The target was a polyhydroxyalkanoic acid system protein from Gammaproteobacteria.

Target sequence: MIRGRLMSHIQIRRHHNMDEVHLRTMTEELGQKLKAKFGGEYHLEENIVHYTYHSADAKVSFNETTVSVDVKLGLLMMAFKGMIESEVNNYLDEHVT

Starting antibody Fv, each chain numbered sequentially: VH: QVQLQESGPGLVKPSETLSLTCTVSGFTEKYYSDHWVRQAPGKGLEWLGVILQGRPPIYNTPFTSRLTISVDTSKNQFSLKLSSVTAADTAVYYCARMNIRFDVHWGQGTLVTVSS VL: EIVLTQSPDFQSVTPKEKVTITCRASQSIRNELHWYQQKPDQSPKLLIKHASNLVSGIPSRFSGSGSGTDFTLTINSLEAEDAATYYCQQTFTFPVTFGQGTKLEIK

The two are predicted to dock like this:
């Protein structure tokens, strides 16, 4: 692994037709809900939510056309990749228009 | 109510293969990892390897050439084979299963003695 | 490979006193440090997960702290039943490793 292939283990991209205010509101609420439901920590940086829970780090970001989710997993956490990926897709299906 | 139990021969001759099976009951979660750990008499804990669902096993470096970890999901079992054993492989062998929240369930351990 | 170095190797302690055991990692493991208790002829028993999270059913006299490279297990008022060997474990990267152990005896 010589390139940036190890940057994220889950990479999900969704096209959206949402304005910046709705996207910013969604990303702020996501950070709050993740912390309230599972614990961990989050911080906000412009159009990015960074969430850390144990050996998983998640980045949720958006631009004019796309919502992006990138998750880095510790090697031990890789067993749960399928569950995490499914839950992220379900969340985006419900909240991104 | 989750139980893990190691089974297999307690005595193995040098140069032969040590073979153990862990049987899991009462575990209902879909996602987990299965580990083998050993402890030589009077010594500390040594992690041998893990099998992750849908992925190849990962072994501790000294064991990569001698260790095989496998799964039989129809029987709720996972197994250990360690080839070319010596007296240095005498230990209590533990199986363990853990979920995403780091709830860890250990077997009771089984002593395997390598002796002529 | 990440080496975990515990201190002390052995400690003889009077009941009711405070016990502190340390674990130092050879590189940062963030909070992926877990503490186990092992009594003779028994399986390891998880006490603390992710540096500071007390496992359900473990007495509140046990606590953990630290992050990065320096971690501490504390028993605030030692009970006779706490005589055991204590191990730290990291799960930040493979291979999973354990500290060498700290044997705790009652005076």
């Amino acid at each position: 692994m010589i390139r940036g292939r190890l940057m994220s283990h889950i990479q999900i991209r969704r096209h959206h037709n949402m304005d910046e205010v709705h996207l910013r509101t969604m990303t702020e609420e996501l950070g709050q809900k993740l912390k309230a439901k599972f614990g961990g920590e989050y911080h906000l940086e412009e159009n990015i939510v960074h969430y850390t829970y144990h050996s998983a780090d998640a980045k949720v970001s958006f631009n004019e056309t796309t919502v992006s989710v990138d998750v880095k997993l510790g090697l031990l956490m890789m067993a749960f990749k399928g569950m995490i990926e499914s839950e992220v897709n379900n969340y985006l299906d419900e909240h991104v228009t | 109510q989750v139980q893990l139990q190691e089974s297999g021969p307690g005595l193995v001759k040098p140069s032969e293969t040590l073979s153990l099976t862990c049987t899991v009951s009462g575990f209902t979660e879909k996602y987990y990892s299965d580990h083998w750990v050993r402890q030589a008499p009077g010594k500390g804990l040594e992690w041998l390897g893990v099998i992750l669902q849908g992925r190849p096993p990962i072994y501790n470096t000294p064991f990569t050439s001698r260790l095989t970890i496998s799964v039989d999901t129809s029987k709720n079992q996972f197994s250990l084979k360690l080839s070319s054993v010596t007296a240095a492989d005498t230990a209590v062998y533990y199986c363990a299963r853990m979920n995403i929240r780091f709830d860890v369930h250990w077997g009771q351990g089984t002593l395997v003695t390598v002796s002529s | 490979e990440i080496v975990l170095t515990q201190s002390p190797d052995f400690q003889s302690v009077t009941p009711k006193e405070k016990v502190t055991i340390t674990c130092r990692a050879s590189q940062s493991i963030r909070n992926e440090l877990h503490w186990y208790q092992q009594k003779p002829d028994q399986s390891p028993k998880l006490l603390i997960k992710h540096a500071s999270n007390l496992v359900s059913g473990i007495p509140s006299r046990f606590s953990g702290s630290g992050s990065g490279t320096d971690f501490t297990l504390t028993i605030n008022s030692l009970e006779a039943e706490d005589a055991a060997t204590y191990y730290c474990q990291q799960t930040f990267t493979f291979p999973v490793t354990f500290g060498q152990g700290t044997k705790l005896e009652i005076k």

All structures and changes in binding described here came from prediction, and none from measurement.

The first step was H:Leu52→Met in CDR-H2 (H: and L: mark the binder's heavy and light chains; target residues have no prefix). The leucine had rested against Ala79. For this variant, we'd expect stronger binding than for the starting design. Methionine kept Ala79 and also reached Leu75 and Leu76, so its extra length probably covered this nonpolar patch better. Elsewhere, H:Arg55 came near the like-charged Lys81, and L:Glu32 lost its packing against Ser55. The variant became the reference, the best design so far, on which further substitutions were made and judged.

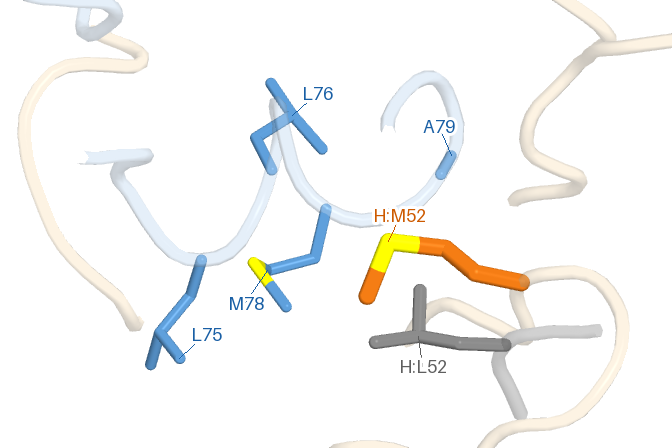
H:Leu52→Met beside Leu75, Leu76, Met78 and Ala79, with the old side chain gray, the new one orange and target residues blue. The close-ups each come from a single predicted structure, whose polar contacts are dashed; the discussion ignores those that don't recur across predictions.

Next came H:Arg55→Gln in the same loop. The arginine had touched Met78 and hydrogen-bonded to its backbone while lying close to Lys81. Predicted recognition of the target was about equal to that of the reference. Glutamine still touched Met78, and H:Arg101 gained contact with Phe38. Relief from charge repulsion may have offset the lost hydrogen bond. The arginine stayed.

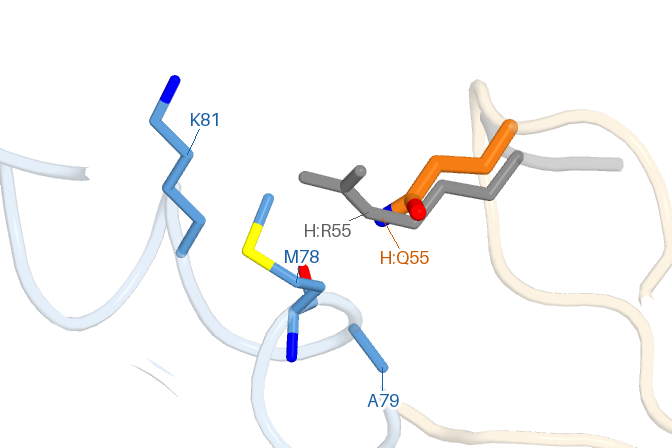
H:Arg55→Gln with target residues Met78, Ala79 and Lys81.

L:Arg30→Tyr replaced a CDR-L1 residue that formed a salt bridge with Asp57. With tyrosine in place, the binder was predicted to underperform the reference by a wide margin. The variant could not be placed reliably on the target, so its contacts were unknown. Loss of the charge pair was a plausible cause, and the substitution was dropped.

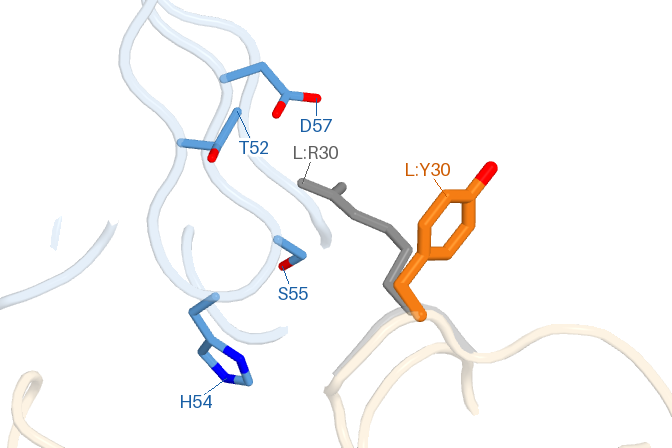
L:Arg30→Tyr overlaid on the reference pose, near Thr52, His54, Ser55 and Asp57.

H:Ile58→Lys altered a CDR-H2 residue that only grazed Leu75. We'd expect this variant to bind on par with the reference. Lysine made no lasting contact, suggesting a peripheral position. Elsewhere, H:Arg101 met Phe38, H:Met98 lost Leu76, and H:Arg55 was no longer near Lys81. Isoleucine was retained.

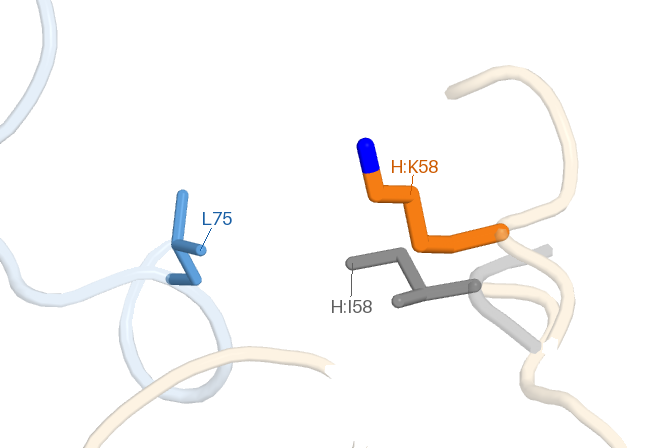
H:Ile58→Lys beside the target's Leu75.

In CDR-H1, H:Tyr31→Trp enlarged a ring that lay against Phe80, Gly82 and Met83. Modelled recognition was essentially that of the reference. Tryptophan covered the same helical residues, and H:Arg101 again picked up Phe38. Either aromatic side chain seemed able to serve this surface, and tyrosine stayed.

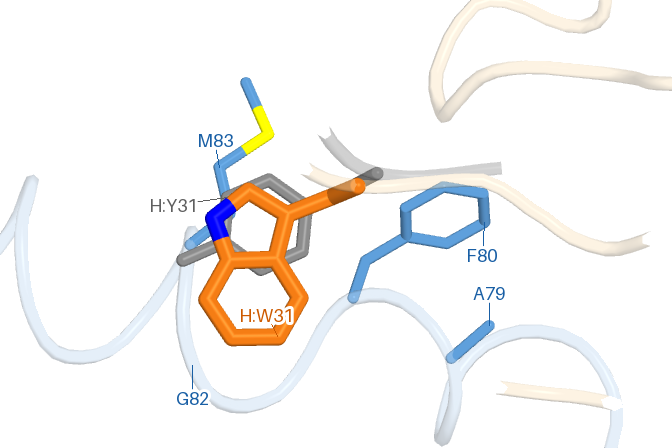
H:Tyr31→Trp with target residues Ala79, Phe80, Gly82 and Met83.

L:Phe94→Leu changed a CDR-L3 residue in contact with Leu75 and Leu76. With leucine in place, the binder outperformed the reference in the predictions. Leucine kept those neighbors, while H:Arg101 gained contact with Phe38, L:Arg30 with Thr52 and L:Phe92 with Ser55; L:Glu32 lost its hydrogen bond to the Ser55 backbone. A smaller nonpolar side chain may have let the surrounding loops settle more closely. This variant became the reference.

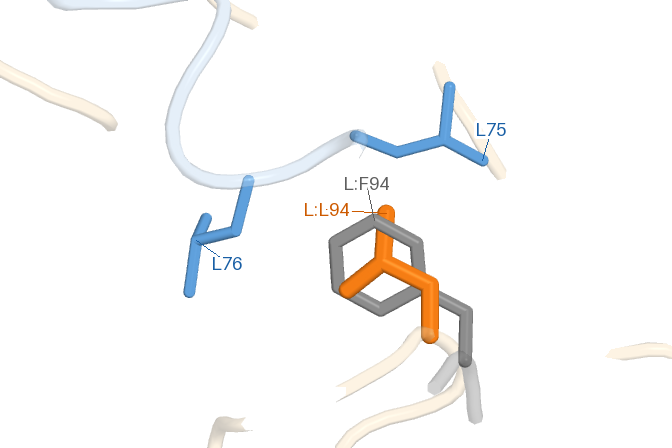
L:Phe94→Leu next to the target's Leu75 and Leu76.

The following step was H:Met52→Trp. In the new reference, the methionine touched Leu76, Met78 and Ala79. For the tryptophan variant, we'd expect much the same binding. The ring contacted Met78 and Ala79 but not Leu76, and H:Arg55 lost its packing against Met78. The site apparently had room for a bulky group without rewarding it, and methionine was kept.

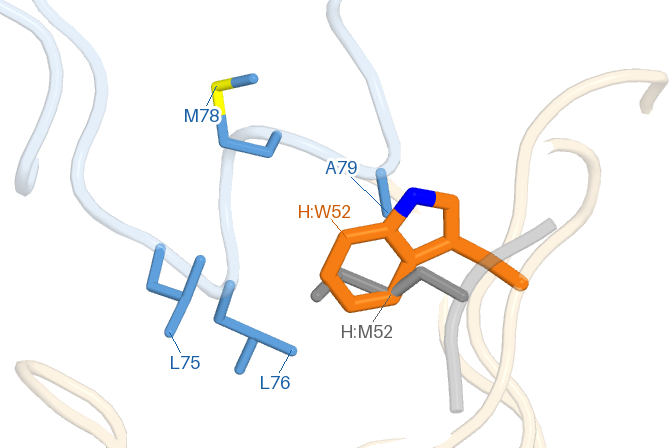
H:Met52→Trp among target residues Leu75, Leu76, Met78 and Ala79.

H:Tyr31→Pro exchanged the ring lying on Phe80, Gly82 and Met83 for a compact cyclic residue. Predicted recognition was far poorer than in the reference. Proline touched Ala79, Phe80 and Met83 but missed Gly82. It probably could not replace the broad aromatic face, and its constrained backbone may also have strained the loop. It was not carried forward.

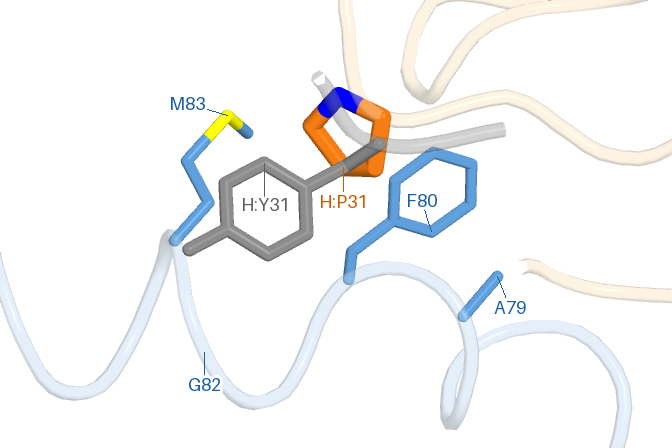
H:Tyr31→Pro beside the target's Ala79, Phe80, Gly82 and Met83.

H:Tyr31→Val put a branched aliphatic residue where tyrosine met the same patch. Here we'd expect binding to be much weaker than the reference's. Valine retained Phe80 and Met83 but also missed Gly82. Because valine lacks proline's backbone ring, reduced coverage of the helix looked like the shared cause. Tyrosine again stayed.

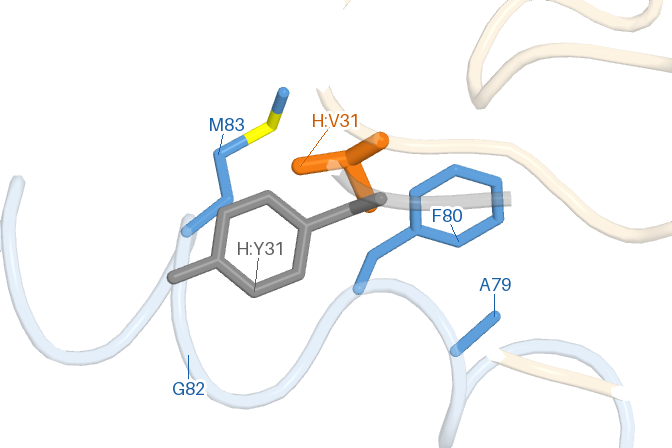
H:Tyr31→Val with Ala79, Phe80, Gly82 and Met83 of the target.

H:Met52→Phe returned to the methionine beside Leu76, Met78 and Ala79. With phenylalanine in place, the binder was computed to roughly match the reference. Like tryptophan, it touched only Met78 and Ala79. This suggested that nonpolar reach mattered more here than a particular shape or the Leu76 contact. The reference was unchanged.

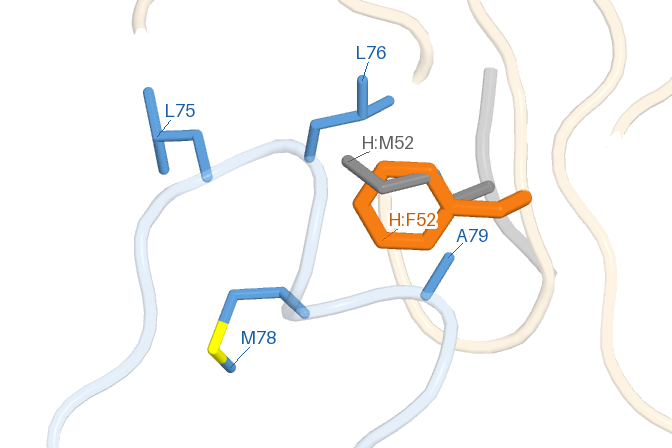
H:Met52→Phe near target residues Leu75, Leu76, Met78 and Ala79.

H:Arg55→Met replaced the arginine that lay against Met78, bonded to its backbone and approached Lys81. Recognition was predicted to be about equal to the reference's. Methionine kept only the packing with Met78, as glutamine had. Again the hydrogen bond and the repulsion disappeared together and may have cancelled. The substitution was not adopted.

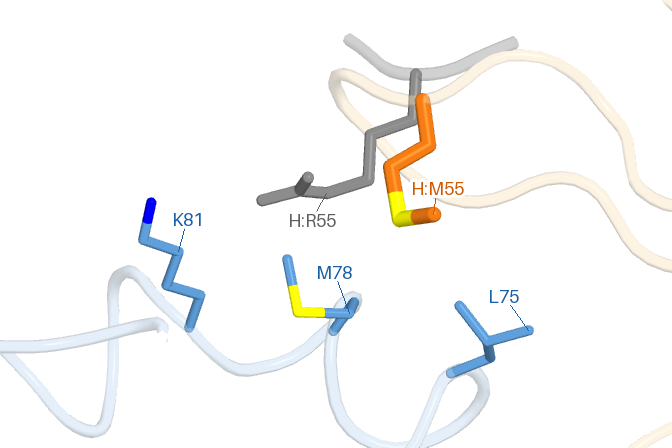
H:Arg55→Met with the target's Leu75, Met78 and Lys81.

H:Tyr31→Trp was then repeated with L:Leu94 present, the tyrosine still covering Phe80, Gly82 and Met83. We'd expect binding on par with the reference's. Tryptophan preserved those contacts, although L:Arg30 lost Thr52. The larger ring seemed to add nothing in this background either, and tyrosine remained.

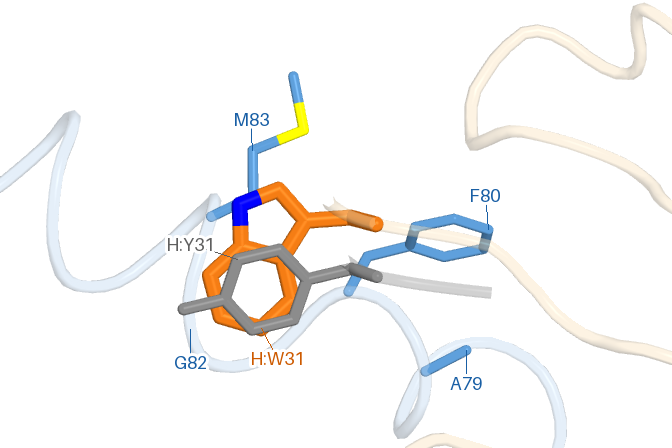
H:Tyr31→Trp alongside target residues Ala79, Phe80, Gly82 and Met83.

In CDR-L1, L:Glu32→Val replaced a glutamate that touched His54 and hydrogen-bonded to it. With valine in place, the binder was predicted to outperform the reference. Valine lay against His54, which lost its hydrogen bond with L:His50 as well but gained one with L:Thr91. In addition, L:His50 met Tyr53 and H:His35 met Leu76. A small uncharged residue may have been cheaper to bury and allowed a better arrangement around His54. This variant became the reference.

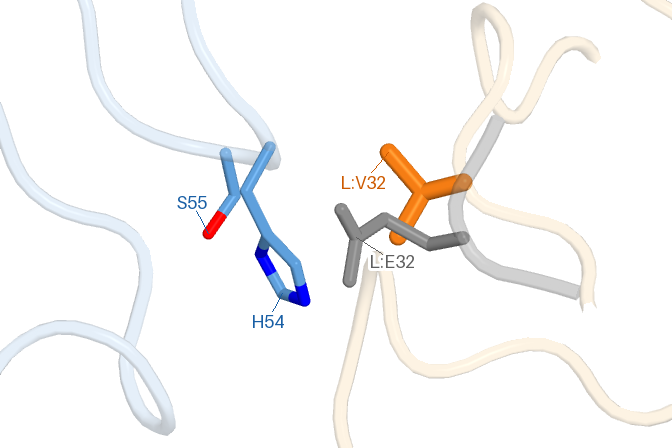
L:Glu32→Val beside the target's His54 and Ser55.

H:Arg101→Ser shortened a CDR-H3 residue that contacted Phe38 and hydrogen-bonded to the Lys37 backbone. Computed recognition was about the same as in the reference. Serine merely brushed Phe38 and Tyr53, while L:Leu94 regained contact with Leu76. The arginine's interactions therefore seemed to give little net benefit, though it was retained.

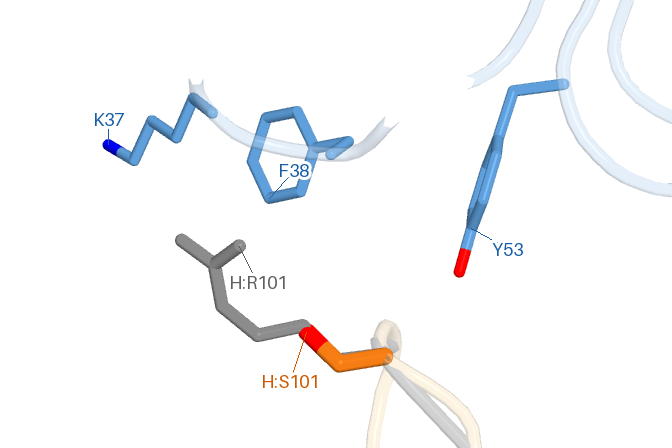
H:Arg101→Ser with target residues Lys37, Phe38 and Tyr53.

H:Tyr31→Leu revisited the ring over Phe80, Gly82 and Met83. For the leucine variant, we'd expect weaker binding than the reference's. Leucine held Phe80 and Met83 but not Gly82. The penalty was milder than those of valine and proline against the earlier reference, consistent with a larger aliphatic group partly replacing the ring. Tyrosine was kept.

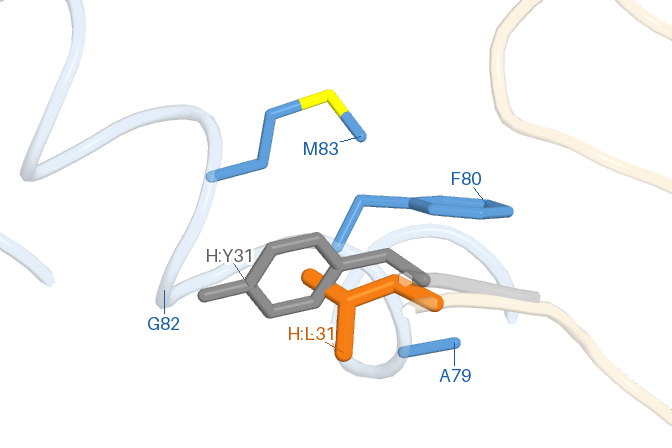
H:Tyr31→Leu near the target's Ala79, Phe80, Gly82 and Met83.

H:Arg101→Leu exchanged the arginine at Phe38 and the Lys37 backbone for a nonpolar residue. With leucine in place, the binder was predicted to perform about as well as the reference. Leucine kept Phe38 without the hydrogen bond, again suggesting that neither this bond nor the charge was essential. The reference stood.

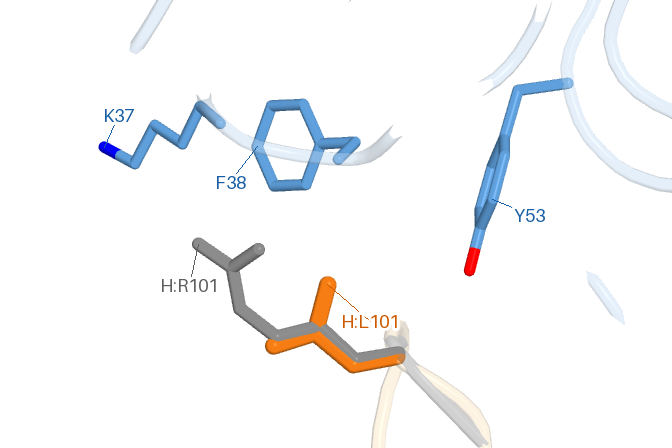
H:Arg101→Leu beside Lys37, Phe38 and Tyr53 of the target.

The best design overall carried H:Leu52→Met/L:Glu32→Val/L:Phe94→Leu. Its predicted binding ranked far above that of the starting design, and its interface was modelled with confidence.

Final sequence: VH: QVQLQESGPGLVKPSETLSLTCTVSGFTEKYYSDHWVRQAPGKGLEWLGVIMQGRPPIYNTPFTSRLTISVDTSKNQFSLKLSSVTAADTAVYYCARMNIRFDVHWGQGTLVTVSS VL: EIVLTQSPDFQSVTPKEKVTITCRASQSIRNVLHWYQQKPDQSPKLLIKHASNLVSGIPSRFSGSGSGTDFTLTINSLEAEDAATYYCQQTFTLPVTFGQGTKLEIK

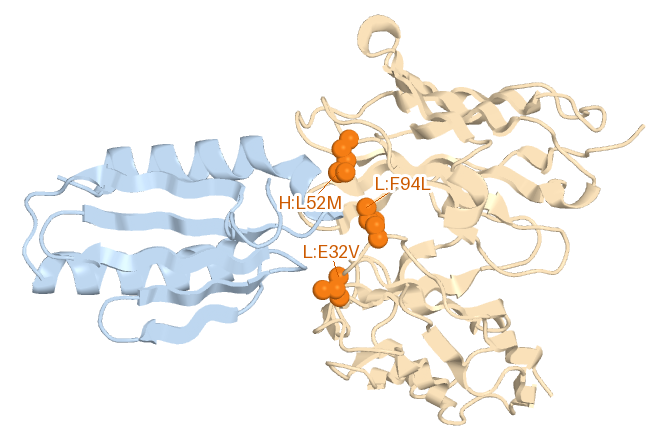
The whole final complex, with the target pale blue, the binder pale orange and side chains that differ from the start as orange spheres.

The predictions favored a binder that covered the target's helical stretch from Leu75 to Met83 with largely nonpolar side chains. H:31 needed an aromatic residue, tyrosine or tryptophan, spanning Phe80, Gly82 and Met83. At H:52, methionine ranked above leucine, with phenylalanine and tryptophan comparable to methionine, whereas L:94 preferred leucine to phenylalanine. H:His35, H:Met98 and L:Thr91 around Leu76, and H:Ile100 against Met77, Phe80 and Met83, also covered this stretch but were never varied.

On the more polar side of the site, the predictions favored arginine at L:30, paired with Asp57, and valine over glutamate at L:32, beside His54. H:55, H:58 and H:101 tolerated the substitutions tried without gaining from them. The changes to avoid were proline or an aliphatic residue such as valine or leucine at H:31, and trading the salt-bridging L:Arg30 for tyrosine.